The starting design was an 86-residue helical minibinder that lay against a largely helical, hydrophobic surface of clathrin heavy chain 1-like from Mesangiospermae.

Target sequence, which may represent a single domain: MLLNVIDIFVLVILWPAQRNLIREATAFLLDVLKPNLPEHGFLQTKVLEINLVTFPNVADAILANGMFSHYDRPRIAQLCEKAGLYVRALQVMPC

Starting binder sequence: RRLSKEELVERLEELIKGLPPKQRRFFSFIARRLRESSEGSSDHEAFLEEVIEQMEKNGVSPEEIMNGIFRMYREAGAEFFRQLLQ

Binder helices 2 and 3 met target Asn4, Asp7, Ile8 and Leu11. On helix 4, Ile69, Phe70 and Tyr73 gathered around target Phe28. On helix 5, Leu85 sat among target Val5, Phe9, Val32 and Leu43, while Arg82 hydrogen-bonded to the target backbone. All structures and binding outcomes described here were computational estimates, and none was measured. Each variant carried substitutions in the binder and was compared with its parent, the best design up to that point.

Variant 1 carried p.Ile30Asp and p.His44Phe, and predicted affinity fell. In the parent, Ile30 had rested against target Ile8, and His44 had hydrogen-bonded to target Asp7. The variant could not be placed reliably on the target, so its contacts were unknown and neither substitution could be singled out.

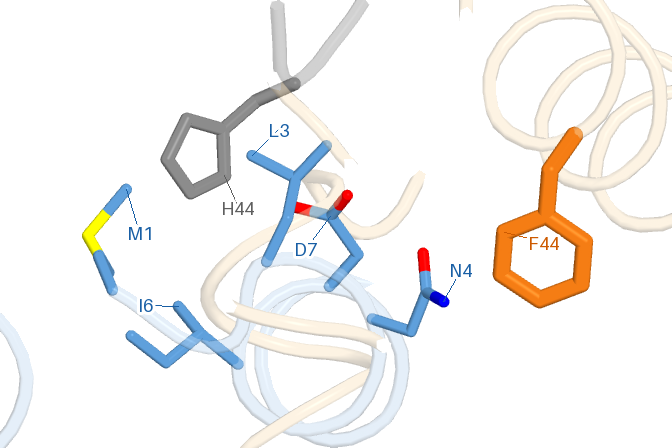
Close-up of p.His44Phe laid onto the parent's pose, with the old side chain in gray, the new one in orange and target residues, including Asn4 and Asp7, in blue. The close-ups each come from a single predicted structure, whose polar contacts are dashed; the text counts only contacts that most of the models share.

Variant 2 combined p.Phe70Asp, p.Tyr73Ile and p.Leu85Val, with a negative predicted effect. The substitutions removed aromatic rings from beside target Phe28, eliminated the hydrogen-bond donor to target Asp31 and shortened the side chain reaching target Phe9 and Leu43. No dependable pose emerged, but poorer coverage of this nonpolar surface was a plausible cause.

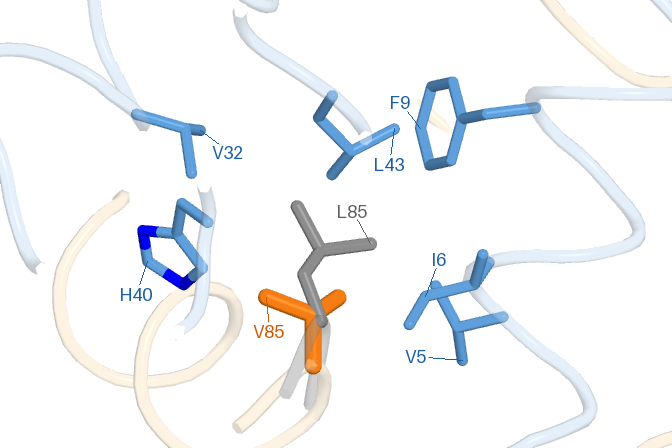
The p.Leu85Val substitution is overlaid on the parent's pose among target Val5, Phe9, Val32 and Leu43.

In variant 3, p.Ile30Asp, p.Asp43Ser and p.Leu48Met left predicted affinity about the same. Binder Asp30 kept the contact with target Ile8 and added target Asn4. Met48 settled against target Leu11, which the leucine had only grazed, and binder position 43 made no lasting contact in either form. Aspartate at position 30 was thus tolerated in this combination, but the parent was retained.

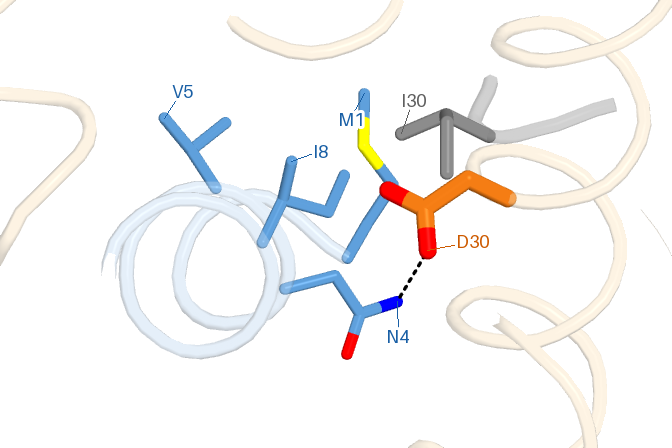
The p.Ile30Asp substitution is shown beside target Asn4, Val5 and Ile8.

Variant 4 introduced p.Leu34Ile, p.Leu48Met and p.Gln86Asp, and its predicted affinity was lower. Binder Leu34 had contacted target Leu2 and Asn4, and Gln86 had brushed target Glu39 and His40; the new contacts were unresolved. Because Met48 had been tolerated in variant 3, the likelier causes were altered branching at position 34 or a negative charge near target Glu39.

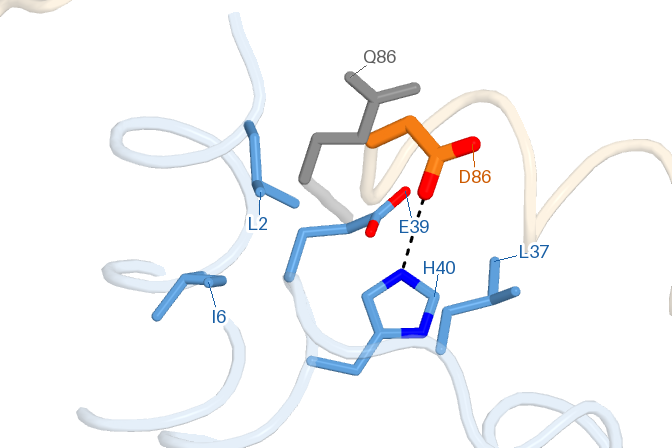
Target Leu2, Glu39 and His40 are drawn around p.Gln86Asp.

With p.Phe47Tyr, p.Glu63Met and p.Phe81Trp in variant 5, the modelled interface deteriorated. The parent's Phe47 had lain against target Asn4 and Asp7, and its Phe81 against target Phe28, whereas Glu63 had scarcely reached target Leu21. The enlarged aromatic side chains may have fitted poorly, although there was no reliable pose to confirm this.

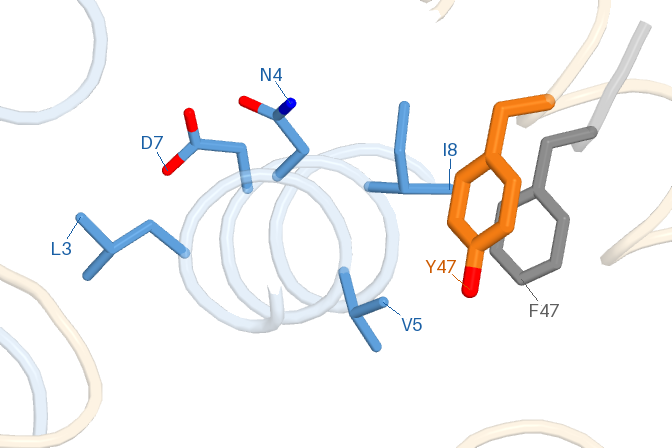
The p.Phe47Tyr substitution appears with target Asn4, Asp7 and Ile8.

Variant 6 carried p.Lys5Glu, p.Phe70Leu and p.Tyr73Arg, which together lowered predicted affinity. Binder Lys5 had been peripheral, but Phe70 and Tyr73 had both leaned on target Phe28. Arginine could in principle have paired with target Asp31, yet the variant had no well-defined placement. Lost aromatic packing may have outweighed any benefit from the charge.

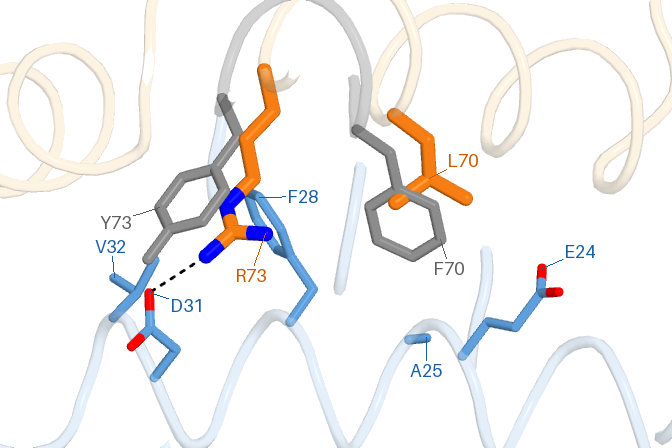
The p.Tyr73Arg and p.Phe70Leu substitutions are shown with target Glu24, Phe28 and Asp31.

For variant 7, comprising p.Lys5Gly, p.Arg33Lys and p.Leu48Tyr, the predicted effect was roughly neutral. Binder Tyr48 engaged target Leu11 more fully than leucine had, while positions 5 and 33 contributed little before or after. Elsewhere, binder Leu34 lost target Leu2 and binder Leu85 lost target Val32, perhaps offsetting the gain. The starting design remained the parent.

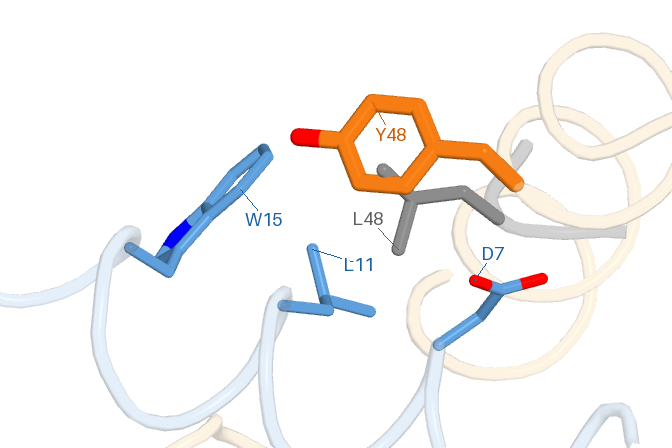
Target Asp7, Leu11 and Trp15 are drawn beside p.Leu48Tyr.

Variant 8 combined p.Arg82Glu, p.Gln83Phe and p.Gln86Ala, and predicted affinity fell. Of the replaced residues, only Arg82 had been closely engaged, hydrogen-bonding to the backbone of target Asp31 and Val32 and lying against target Pro35. A glutamate side chain cannot donate such bonds, which suggested an explanation, though the variant's own pose was uncertain.

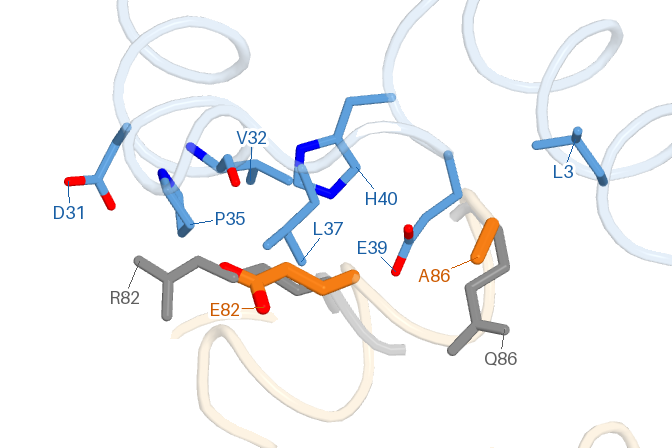
The p.Arg82Glu and p.Gln86Ala substitutions appear with target Asp31, Val32, Pro35 and Glu39.

Variant 9 carried p.Ile30Val and p.Leu85Phe, and predicted affinity rose sharply. Binder Val30 preserved the contact with target Ile8. Phe85 kept target Val5, Val32 and Leu43 and exchanged target Phe9 for Phe28. Binder Ile65 also gained target Val12, and binder Arg82 gained target Leu37. The aromatic ring probably filled the hydrophobic site better than leucine, although the substitutions were not tested separately. This variant became the parent.

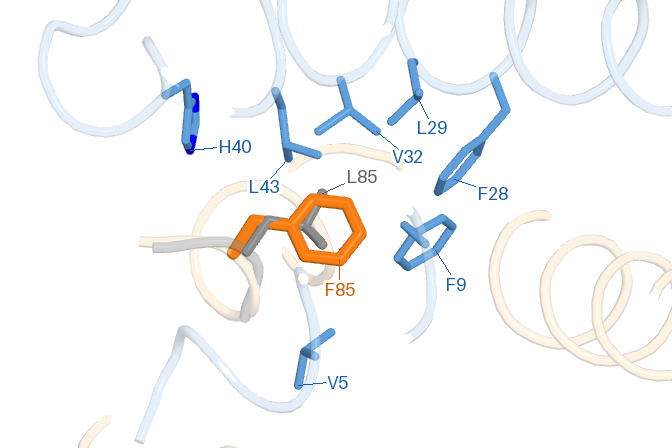
The p.Leu85Phe substitution is shown among target Val5, Phe9, Phe28, Val32 and Leu43.

Variant 10 introduced p.Ile65Val, p.Ile69Phe and p.Tyr73Lys, and the modelled interface improved. Binder Val65 still met target Val12, and Phe69 added target Val5 and Ile8 to the existing contacts with Phe9 and Phe28. Lys73 stayed against target Phe28 and replaced the tyrosine's hydrogen bond to target Asp31 with a salt bridge. Neighbouring contacts shifted: binder Met55 gained target Trp15, for example, and binder Phe85 lost target Val32. Broader packing and charge pairing may both have helped, and all three substitutions were carried forward.

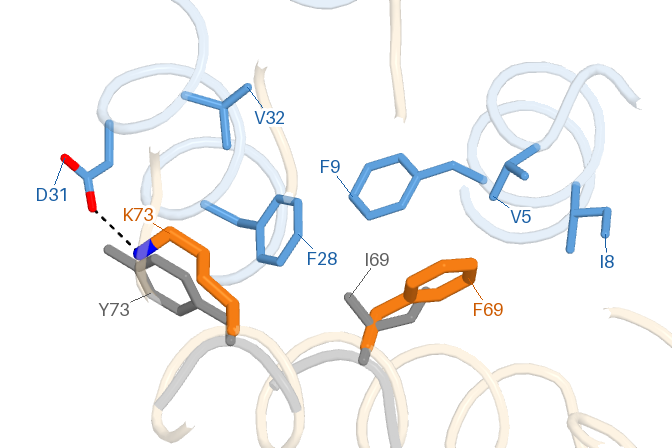
Target Val5, Ile8, Phe9, Phe28 and Asp31 are drawn around p.Ile69Phe and p.Tyr73Lys.

In variant 11, p.His44Glu, p.Lys73Tyr and p.Phe85Leu had a strongly negative predicted effect. They put an acid where His44 had bonded to target Asp7, removed the salt-bridge partner of target Asp31, and withdrew the ring that by then contacted target Val5, Ile6, Phe9, Phe28, Leu29 and Leu43. Without a credible pose, charge repulsion could not be separated from the two reversions.

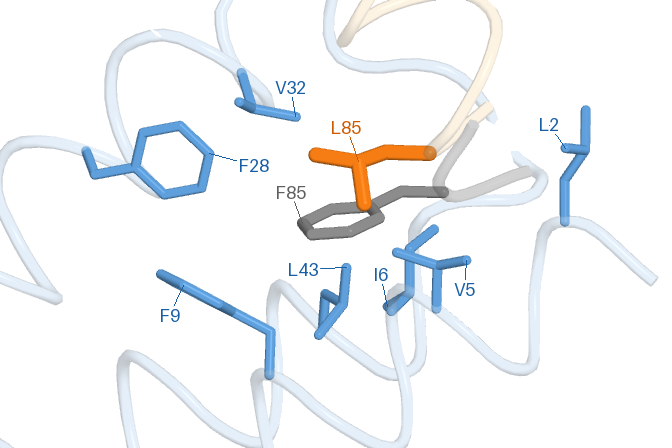
The p.Phe85Leu substitution appears with target Val5, Ile6, Phe9, Phe28 and Leu43.

Variant 12 combined p.His44Arg, p.Phe69Trp and p.Phe70Asp, and its predicted affinity was far lower. Its contacts could not be established, including any between Arg44 and target Asp7. Tryptophan may have been too bulky for the space Phe69 had occupied by target Phe9 and Phe28. Asp70, also present in variant 2, replaced a ring lying on target Glu24, Ala25 and Phe28 with a charge that the glutamate could repel.

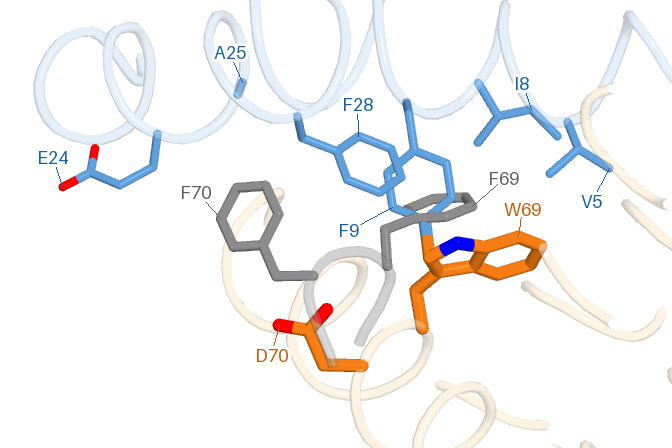
The p.Phe69Trp and p.Phe70Asp substitutions are shown with target Ile8, Phe9, Glu24 and Phe28.

With p.Leu3Met, p.Ser38Asp and p.His44Tyr, variant 13 had higher predicted affinity. Binder Met3 and Asp38 lay in loops without persistent target contacts. Tyr44 gave up the hydrogen bond to target Asp7 but remained against that residue and reached target Leu11. Binder Phe47 gained target Leu11, Met55 gained target Val12 and Met66 gained target Glu24, while helix 3 lost contacts with target Trp15. Repacking around Tyr44 was a plausible but unisolated cause, and the contacts did not explain the contrast with variant 1, which included Phe44. Variant 13 became the parent.

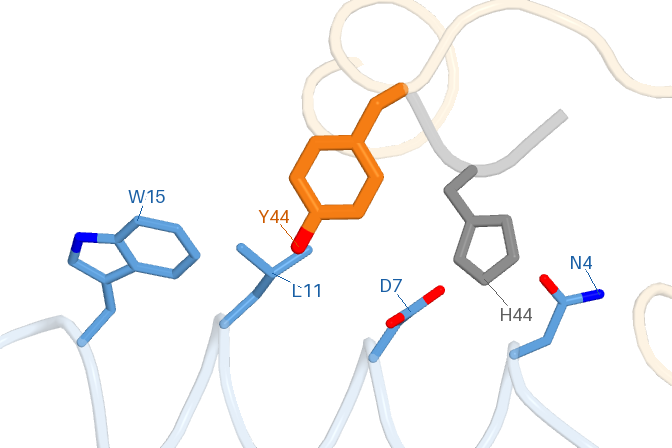
Target Asn4, Asp7, Leu11 and Trp15 are drawn beside p.His44Tyr.

Variant 14 carried p.Phe26Val and p.Arg82Asn, and the modelled interface deteriorated severely. Binder Phe26 had covered target Ile8, and Arg82 had hydrogen-bonded to the backbone of target Asp31 and Val32, with a further backbone hydrogen bond to target His40. Both replacements were shorter and may have failed to reach these partners; no trustworthy placement was obtained.

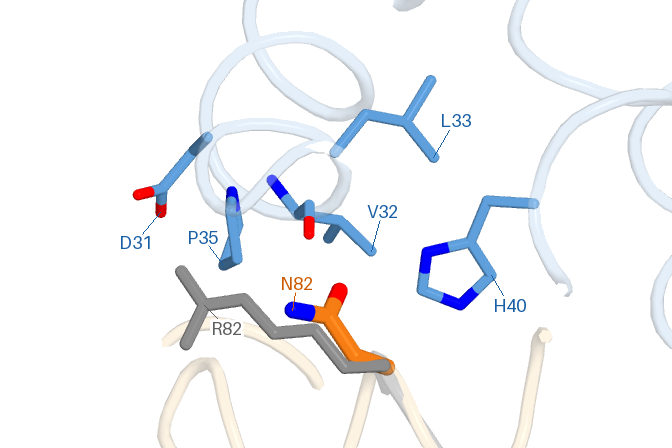
The p.Arg82Asn substitution is overlaid on the parent's pose near target Asp31, Val32, Pro35 and His40.

Variant 15 introduced p.Arg33Glu, p.Leu84Val and p.Phe85Leu, and predicted affinity fell steeply. Binder Arg33 had made no stable contact, whereas Leu84 and Phe85 had both met target Val5. The new arrangement was unresolved. As in variant 11, loss of the ring at position 85 accompanied a large decline, consistent with an important packing role, though the other substitutions could have contributed.

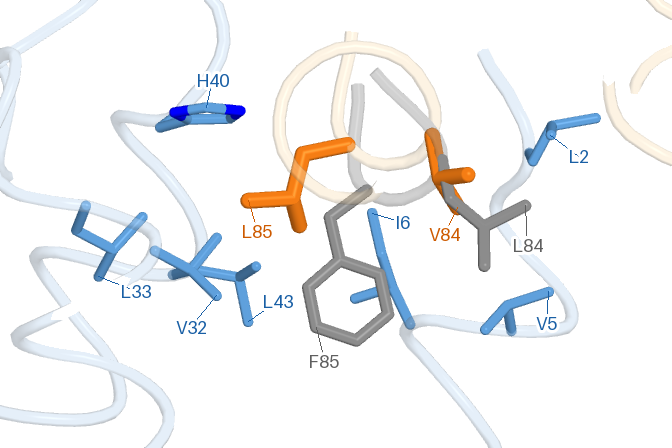
The p.Phe85Leu and p.Leu84Val substitutions are laid onto the parent's pose with target Val5, Ile6, Val32 and Leu43.

For variant 16, comprising p.Met55Val and p.Gln86Phe, the predicted effect was strongly negative. Binder Met55 had rested on target Val12, and Gln86 on target Glu39. Valine is shorter and less suited to helices than methionine, and phenylalanine may have matched the acidic loop residue poorly. Both explanations remained tentative because the variant could not be positioned with confidence.

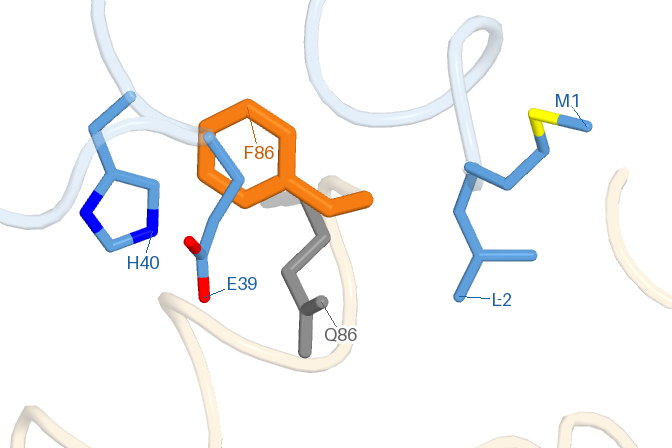
The p.Gln86Phe substitution is overlaid on the parent's pose beside target Met1, Leu2, Glu39 and His40.

The best design overall was variant 13, which had a confidently modelled interface and far higher predicted affinity than the starting design. It carried p.Leu3Met, p.Ile30Val, p.Ser38Asp, p.His44Tyr, p.Ile65Val, p.Ile69Phe, p.Tyr73Lys and p.Leu85Phe.

Final binder sequence: RRMSKEELVERLEELIKGLPPKQRRFFSFVARRLRESDEGSSDYEAFLEEVIEQMEKNGVSPEEVMNGFFRMKREAGAEFFRQLFQ

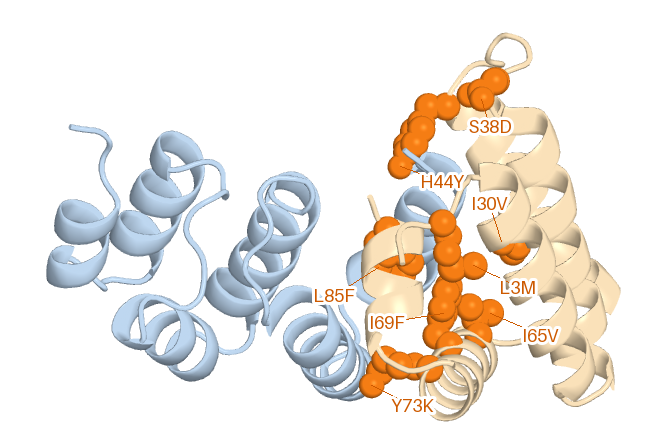
The whole final complex is shown with the target in pale blue, the binder in pale orange and the side chains that differ from the start as orange spheres.

Taken together, the predictions favored aromatic coverage of the hydrophobic surface around target Val5, Phe9 and Phe28. Phenylalanines at binder positions 69, 70, 81 and 85 supplied it, supported by Met66 and Leu84. Along the adjoining surface, binder Phe26 and Val30 covered target Ile8; binder Tyr44, Phe47 and Leu48 covered target Leu11; and binder Met55, Pro62 and Val65 covered target Val12. At the polar edge, the predictions favored long basic side chains, with binder Lys73 pairing with target Asp31 and binder Arg82 bonding to the target backbone. Binder positions 30 and 48 accepted varied side chains.

Because substitutions were always made in groups, the features to avoid were inferred from combinations. The predictions disfavored variants that placed acids at binder positions 44, 70 or 86, near target Asp7, Glu24 and Glu39 respectively. They also disfavored those that enlarged positions 69 or 81 to tryptophan, replaced Arg82, or put a smaller side chain at position 85.